# Side chains at the interface of a MraZ minibinder

The target was MraZ, a transcriptional regulator from Eubacterium. Its site was a largely hydrophobic surface formed by helices, strands and loops, with charged residues around the rim.

Target sequence: MFSGEQTQKMDTKGRTVIPSKMRDALAERLVVTRGVDKCLFAYPESTWEALEKKLSSLAFTDKNVRSFNRFFLGGAEPLDADKQGRVLIPSNLRGYASLEKEVVWVGIGDRIEIWNVDKWNEQLNEYIESEDAEQKLEELAEYMAGLGV

Starting binder, a helical minibinder of 92 residues: HPMTPEEKEELFMFLFNKVFFQALMAYFKLSEEAMKKGVSEEKAKKFFEEKLAKFEDRAFELQKQGKVSYSNFRKVAASLLEEFKEDLKRAQ

Predicted starting complex, target first:
């Protein structure tokens, strides 16, 4: 179970350190792929394998659905840590998520998200100010009302 | 500022992928629960695939109407997930 956010530096070769809090919670390497929010999604390898099996078992006759599988499954790469605890983020994934000298690692329960720091801050502002933010706040308010708070 | 056709297509695919991922997570959870109650994996998969086909048709109609947005895609997906839940219930 991953939580919190932590900014890390990335060197010019695309190496960055898994935050110690998240690394201490891991028993296995991470698998990284393209996220649906212009970030990277990272899963413990066993969690990824289970998800991959479920997705692969679906029969997709729809062109856009097949394209999603190429996007999500086709982008997956395992991350092997070096002696200093650094992983290499593949260049195509760095390009997709616009990863630069600083990246934010965000724990979202069963996965980690890896973001460009500026895009992460922009996403939070858009979340608050957008139509999606209004819907999310409305859903939270309904949930809170159901709890009696 | 009007979007180029290229920008409109990028927005469509971005929103489609995002809402589809969310629907997949719901599908896996609902299917697991239904299979515990005797619904076959093949039936659950077929029901979901039928909803995906309807989603694409309705997403295309929204595109033709100039109404591509996260909120509109979410509303369509939510409606189809409710239909999916009813299909699973009847199959129990």
């Amino acid at each position: 179970m991953f939580s919190g956010e932590q900014t890390q530096k990335m060197d010019t070769k695309g190496r960055t350190v898994i935050p110690s809090k998240m690394r201490d919670a891991l028993a296995e390497r991470l698998v990284v792929t393209r996220g649906v929010d212009k970030c990277l999604f990272a899963y413990p390898e066993s969690t990824w394998e289970a998800l991959e099996k479920k997705l692969s078992s679906l029969a997709f006759t729809d062109k856009n659905v097949r394209s999603f599988n190429r996007f999500f499954l086709g982008g997956a790469e395992p991350l092997d840590a070096d002696k200093q605890g650094r992983v290499l983020i593949p260049s195509n994934l760095r390009g997709y998520a616009s990863l630069e000298k600083e990246v934010v690692w965000v724990g979202i329960g069963d996965r980690i998200e890896i973001w460009n720091v500026d895009k992460w801050n922009e996403q939070l502002n858009e979340y608050i100010e957008s139509e999606d933010a209004e819907q999310k706040l409305e859903e939270l308010a309904e949930y809170m009302a159901g709890l009696g708070v | 500022h009007p979007m180029t056709p290229e920008e409109k297509e990028e927005l469509f695919m971005f929103l489609f992928n995002k809402v589809f991922f969310q629907a997949l997570m719901a599908y896996f959870k609902l299917s697991e629960e239904a299979m515990k109650k005797g619904v076959s994996e093949e039936k659950a998969k077929k029901f979901f695939e039928e909803k995906l086909a309807k989603f694409e048709d309705r997403a295309f109609e929204l595109q033709k109407q100039g109404k591509v947005s996260y909120s509109n895609f979410r509303k369509v997906a939510a409606s189809l997930l409710e239909e999916f839940k009813e299909d699973l219930k009847r199959a129990q």

Binder helix 1 lay across target Val36, Phe41, Phe68 and Phe72 and reached a leucine patch made of Leu51, Leu55 and Leu58. Helix 2 followed the target loop from Leu58 to Asp62, and helix 3 faced the target's C-terminal region.

All structures and outcomes here were computed from models of the interface, not measured. Each round edited the running best, initially the starting binder, and was compared with it.

## Helices 1 and 2 along the rim

In round 1, E41D left the ranking about the same. Neither glutamate nor the shorter aspartate made steady contact with the target from this helix 2 position, so the swap probably mattered little to the interface. A hydrogen bond appeared elsewhere, from binder Lys85 to the backbone of target Gly146, but the edit was not kept.

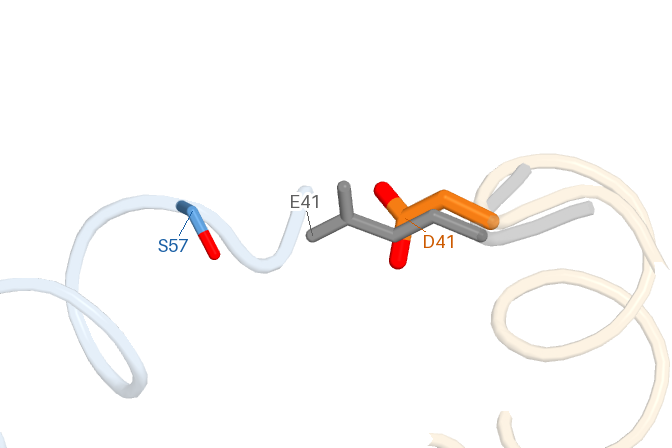
E41D near target Ser57, with the old side chain in gray, the new one in orange and the target in blue. In every panel, a dashed line is a polar contact in that particular model; the description keeps to bonds found in a majority of the models.

Round 2 tried F14S/L52R, which ranked worse and was dropped. On helix 1, Phe14 had rested against target Asp37 and Lys38, whereas serine only grazed Val36. On helix 2, Leu52 had covered target Phe60, and arginine instead formed a salt bridge with Asp62. An exposed ion pair may have been poor compensation for hydrophobic packing, although the effects of the two edits were not separated.

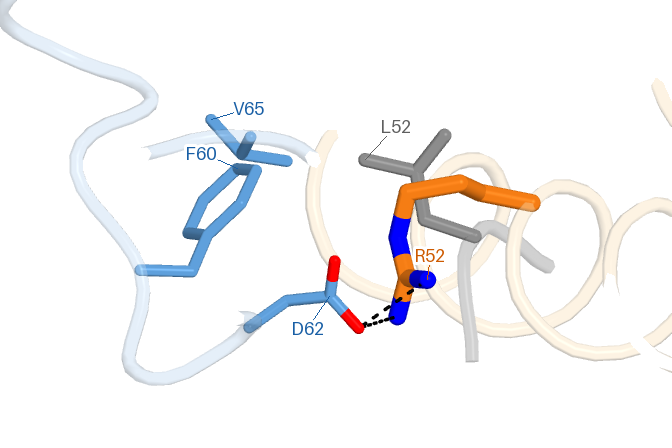
L52R with target Phe60, Asp62 and Val65.

For M25R/E49Q, in round 3, the predicted effect was negative. Binder Met25 had lightly touched target Leu51, and arginine there brought a positive charge near target Arg111. Binder Gln49 lay against target Phe60 but lacked the hydrogen bond that Glu49 had made to the backbone of Ala59. Either the repulsion or the lost bond could have contributed, and neither edit was retained.

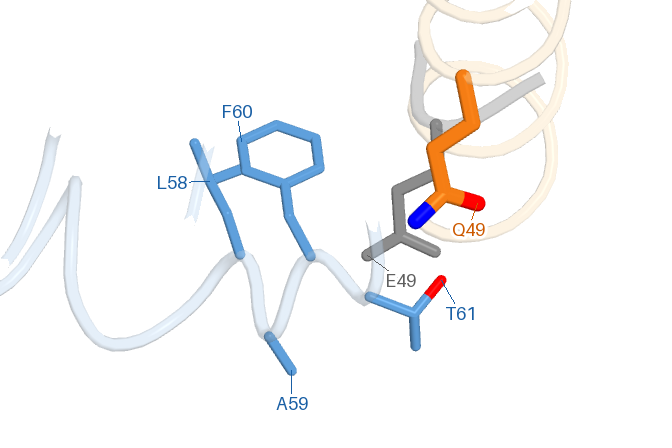
E49Q beside target Leu58, Ala59, Phe60 and Thr61.

## The leucine patch and helix 3

With F28I/S71E, the round 4 design was predicted to bind more weakly and was set aside. Phe28, on helix 1, had spanned target Leu51, Lys54, Leu55 and Leu58, while the smaller, β-branched isoleucine reached only Lys54. On helix 3, Ser71 had no steady partner, and glutamate placed a like charge near target Glu139. Poorer packing and charge repulsion were both plausible causes.

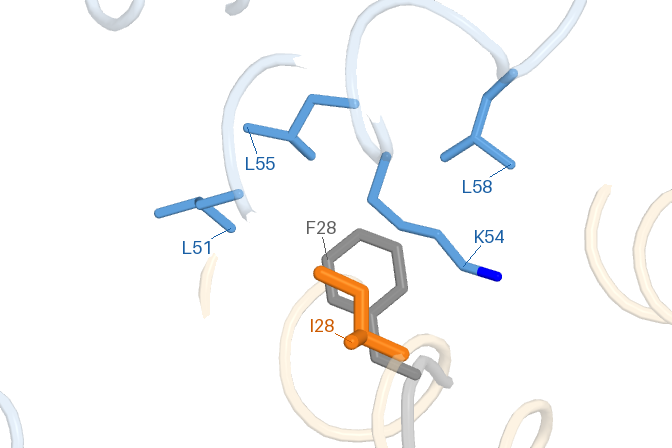
F28I with target Leu51, Lys54, Leu55 and Leu58.

Round 5 tested S71K, with essentially no predicted effect. The lysine only brushed target Gln135 and Glu139, probably too loosely for its complementary charge to count. Binder Glu32 also gained a salt bridge with target Lys54, but the running best stayed as it was.

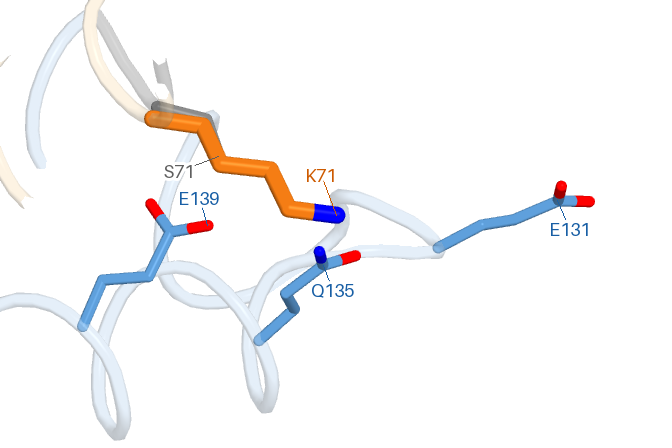
S71K with target Glu131, Gln135 and Glu139.

R74L, in round 6, ranked level with the running best and was not adopted. This helix 3 position traded a salt bridge with target Glu139 for hydrophobic contact with Leu140, and the binder shifted on the target. The two interactions may have been of similar worth, or both may have mattered little.

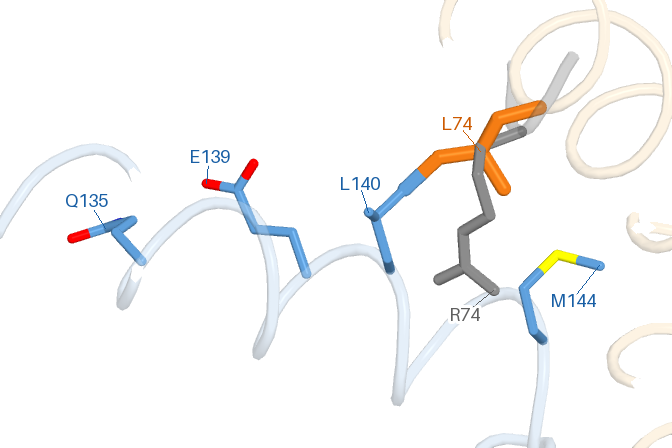
R74L with target Gln135, Glu139, Leu140 and Met144.

## The target surface from Leu58 to Phe68

Round 7 introduced F20L/E56G, which ranked far better and became the running best. On helix 1, Phe20 had contacted target Val65 and Phe68; leucine kept Phe68 and met Asn64. On helix 2, Glu56 had hydrogen-bonded to target Asn64 but sat close to the negatively charged Asp62. Glycine removed both the bond and the charge, leaving only a faint contact with Asn64.

Relief of that repulsion was a plausible reason for the gain, as was an easier fit for leucine, but neither edit was tested alone. Elsewhere, binder Phe14 gained contact with target Val36, and binder Lys29 hydrogen-bonded to the backbone of target Gly148.

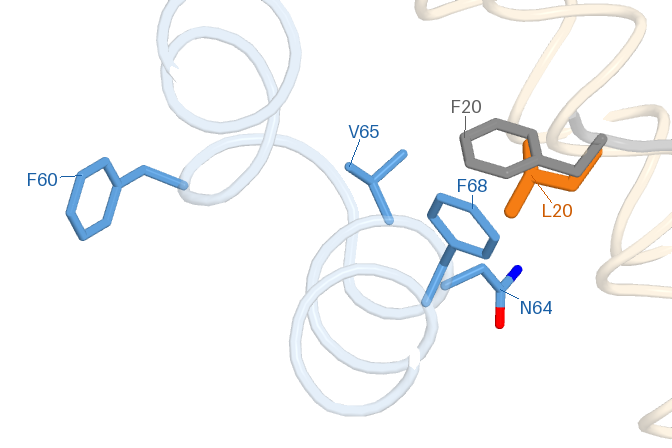
F20L among target Phe60, Asn64, Val65 and Phe68.

Adding F48I in round 8 gave a design predicted to bind more tightly. Phe48, on helix 2, had made no lasting contact with the target, whereas isoleucine settled against Leu58. The binder also moved, bringing its Phe16 and Leu20 against target Val65 and its Glu49 against Leu58, while some other contacts lapsed. The compact aliphatic side chain may have let the helices seat more closely along this hydrophobic stretch. F48I was carried forward with F20L/E56G.

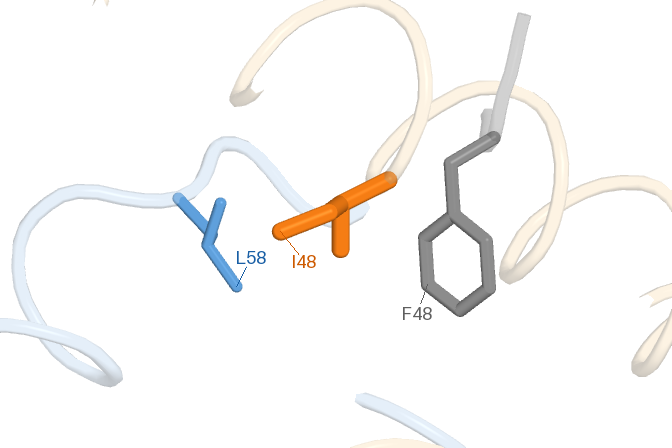
F48I beside target Leu58.

## Helix 3 and the target's C-terminal region

Round 9 applied R74L to the updated running best, and the ranking hardly moved. Here binder Arg74 had no steady partner. Leucine reached target Tyr143, while binder Lys18 lost its packing against target Asp37. As before, a new hydrophobic contact from this position brought no net benefit, and the edit was left out.

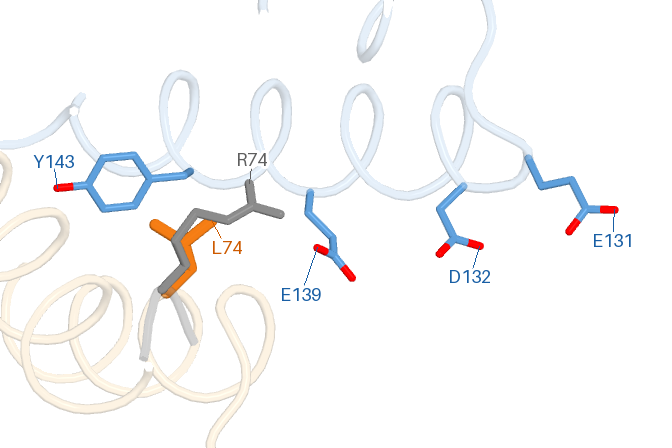
R74L with target Glu131, Asp132, Glu139 and Tyr143.

S71K returned in round 10, and its predicted effect was neutral. Serine had lacked a stable contact, and lysine merely skimmed target Glu142. The binder shifted and its Met13 met target Asn64, but position 71 still seemed peripheral. Serine stayed.

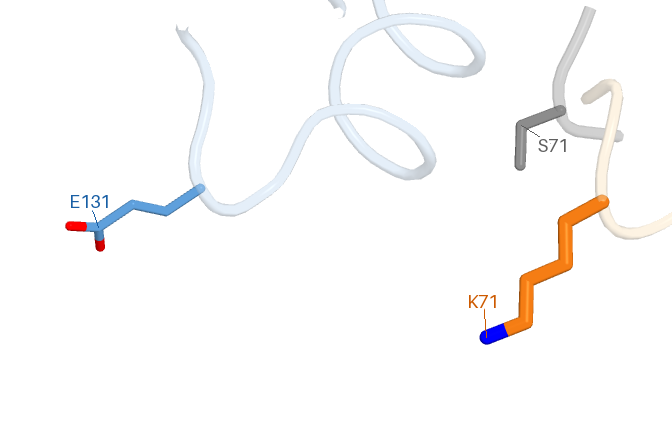
S71K with target Glu131.

## Helix 1 across the aromatic cluster and leucine patch

In round 11, F21W/F28E ranked far worse and was discarded. Binder Phe21 had nestled among target Val36, Phe41, Phe68 and Phe72. Tryptophan kept those partners and added Arg111, though its larger ring may have crowded them. Binder Glu28 retained only target Lys54, giving up the leucines that phenylalanine had covered. A carboxylate beside that nonpolar patch was probably costly to desolvate, but the loss could not be assigned to one edit.

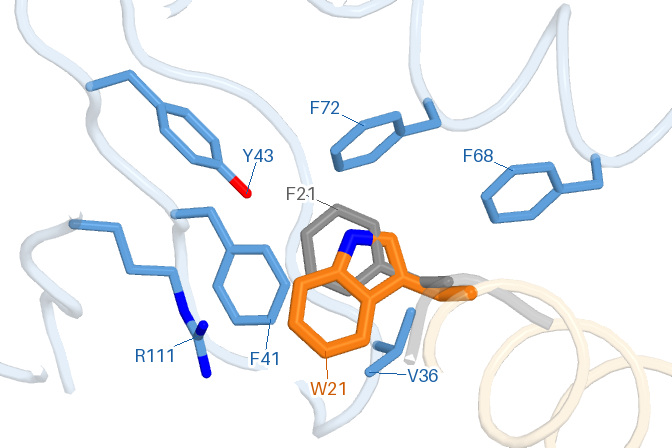
F21W among target Val36, Phe41, Tyr43, Phe68, Phe72 and Arg111.

Round 12 made the edit F28L, and predicted binding was about unchanged. Leucine contacted only target Lys54, as isoleucine and glutamate had. The binder repositioned, with its Tyr70 gaining target Leu137 and its Leu24 losing target Phe68. The contacts did not readily explain this tolerance, which suggested that covering the whole leucine patch was not essential. Phe28 remained in the running best.

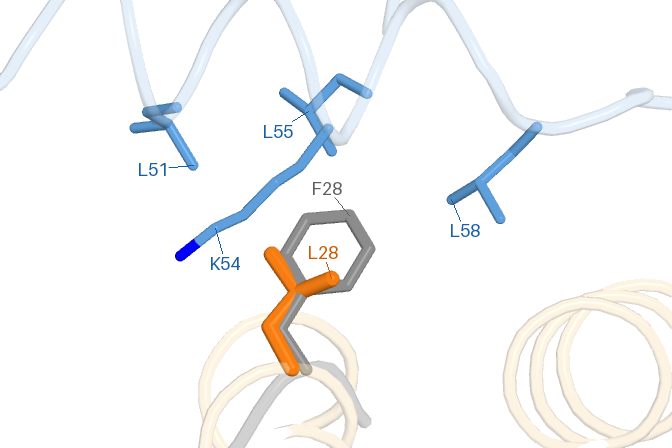
F28L with target Leu51, Lys54, Leu55 and Leu58.

The predicted effect of F14H/F21P, in round 13, was strongly negative. Binder His14 made only glancing contact with target Val36 and Asp37, in place of phenylalanine's packing against Asp37 and Lys38. Binder Pro21 kept target Phe68 but lost Val36, Phe41 and Phe72. The binder shifted, and its Lys18 and Leu24 lost packing too. Proline lacks both an aromatic ring and the backbone amide hydrogen that a helix uses, so it was the likelier cause, although it was not tested alone. Both edits were dropped.

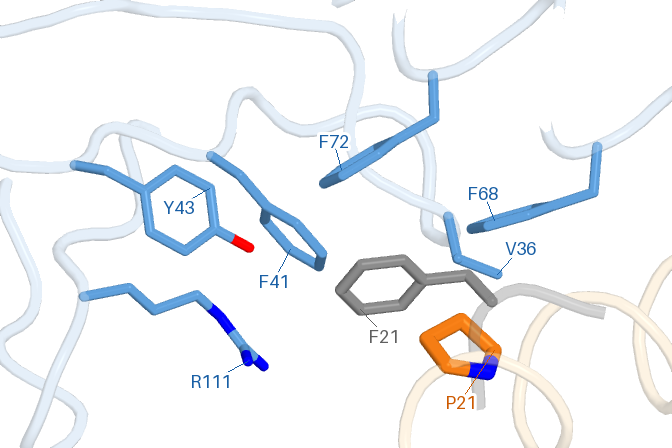
F21P among target Val36, Phe41, Tyr43, Phe68, Phe72 and Arg111.

F14V, in round 14, ranked on a par with the running best and was not kept. Valine gave up the contacts with target Asp37 and Lys38 and formed no steady replacement. The ring at this polar rim therefore appeared dispensable. That pointed toward L52R and F21P in the earlier pairs, though serine and histidine need not behave like valine.

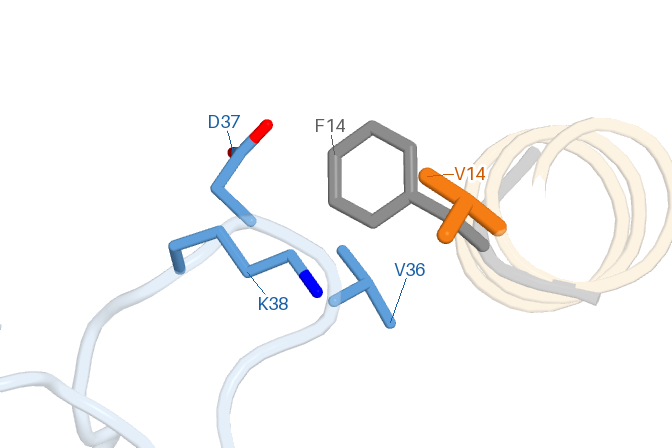
F14V with target Val36, Asp37 and Lys38.

In round 15, F28R gave a design predicted to bind far more weakly, and it was rejected. The binder could not be placed reliably on the target, so there were no arginine contacts to compare with those of Phe28. A positive charge would be expected to suit neither the target's leucines nor its Lys54. Since leucine had been tolerated, charge seemed a likelier problem than loss of the ring.

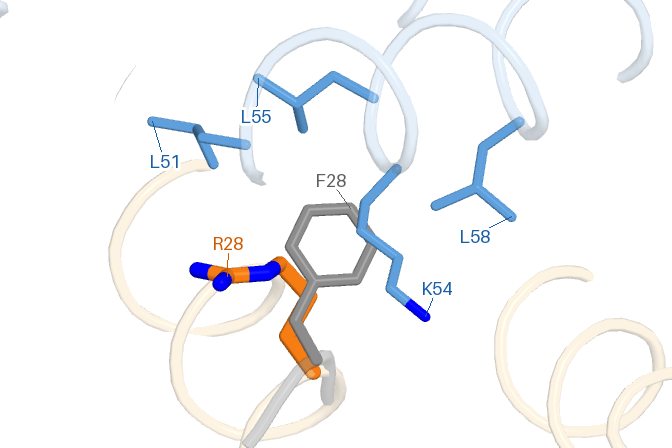
F28R with target Leu51, Lys54, Leu55 and Leu58.

## The whole interface

The best design overall came from round 8 and carried F20L/F48I/E56G. It ranked far better than the start, and its interface was predicted with confidence.

Final binder sequence: HPMTPEEKEELFMFLFNKVLFQALMAYFKLSEEAMKKGVSEEKAKKFIEEKLAKFGDRAFELQKQGKVSYSNFRKVAASLLEEFKEDLKRAQ

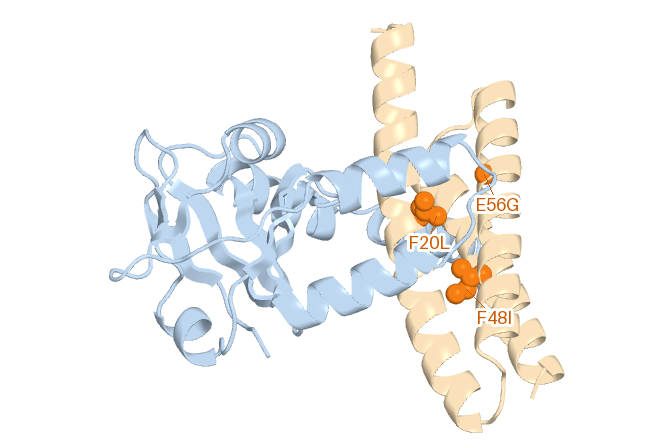
The final complex, with the target in pale blue, the binder in pale orange and the side chains changed by F20L/F48I/E56G as orange spheres.

The predictions favored a hydrophobic face on binder helix 1: Phe21 in the target's aromatic cluster, Leu20 and Leu24 around target Phe68, and a nonpolar residue, phenylalanine or leucine, at position 28 beside the leucine patch. On helix 2 they favored isoleucine at 48 against target Leu58 and, less certainly, leucine at 52 against Phe60. A small, uncharged residue at 56, near target Asp62, was favored in combination with Leu20. Salt bridges from binder Lys18 to target Asp37 and from binder Glu32 to target Lys54 bordered this core.

Binder positions 14, 41, 71 and 74 accepted the single edits tried without benefit. The clearest thing to avoid was charge at position 28. Paired edits also argued against proline at 21, arginine at 52, and like charges beside target Asp62, Arg111 or Glu139.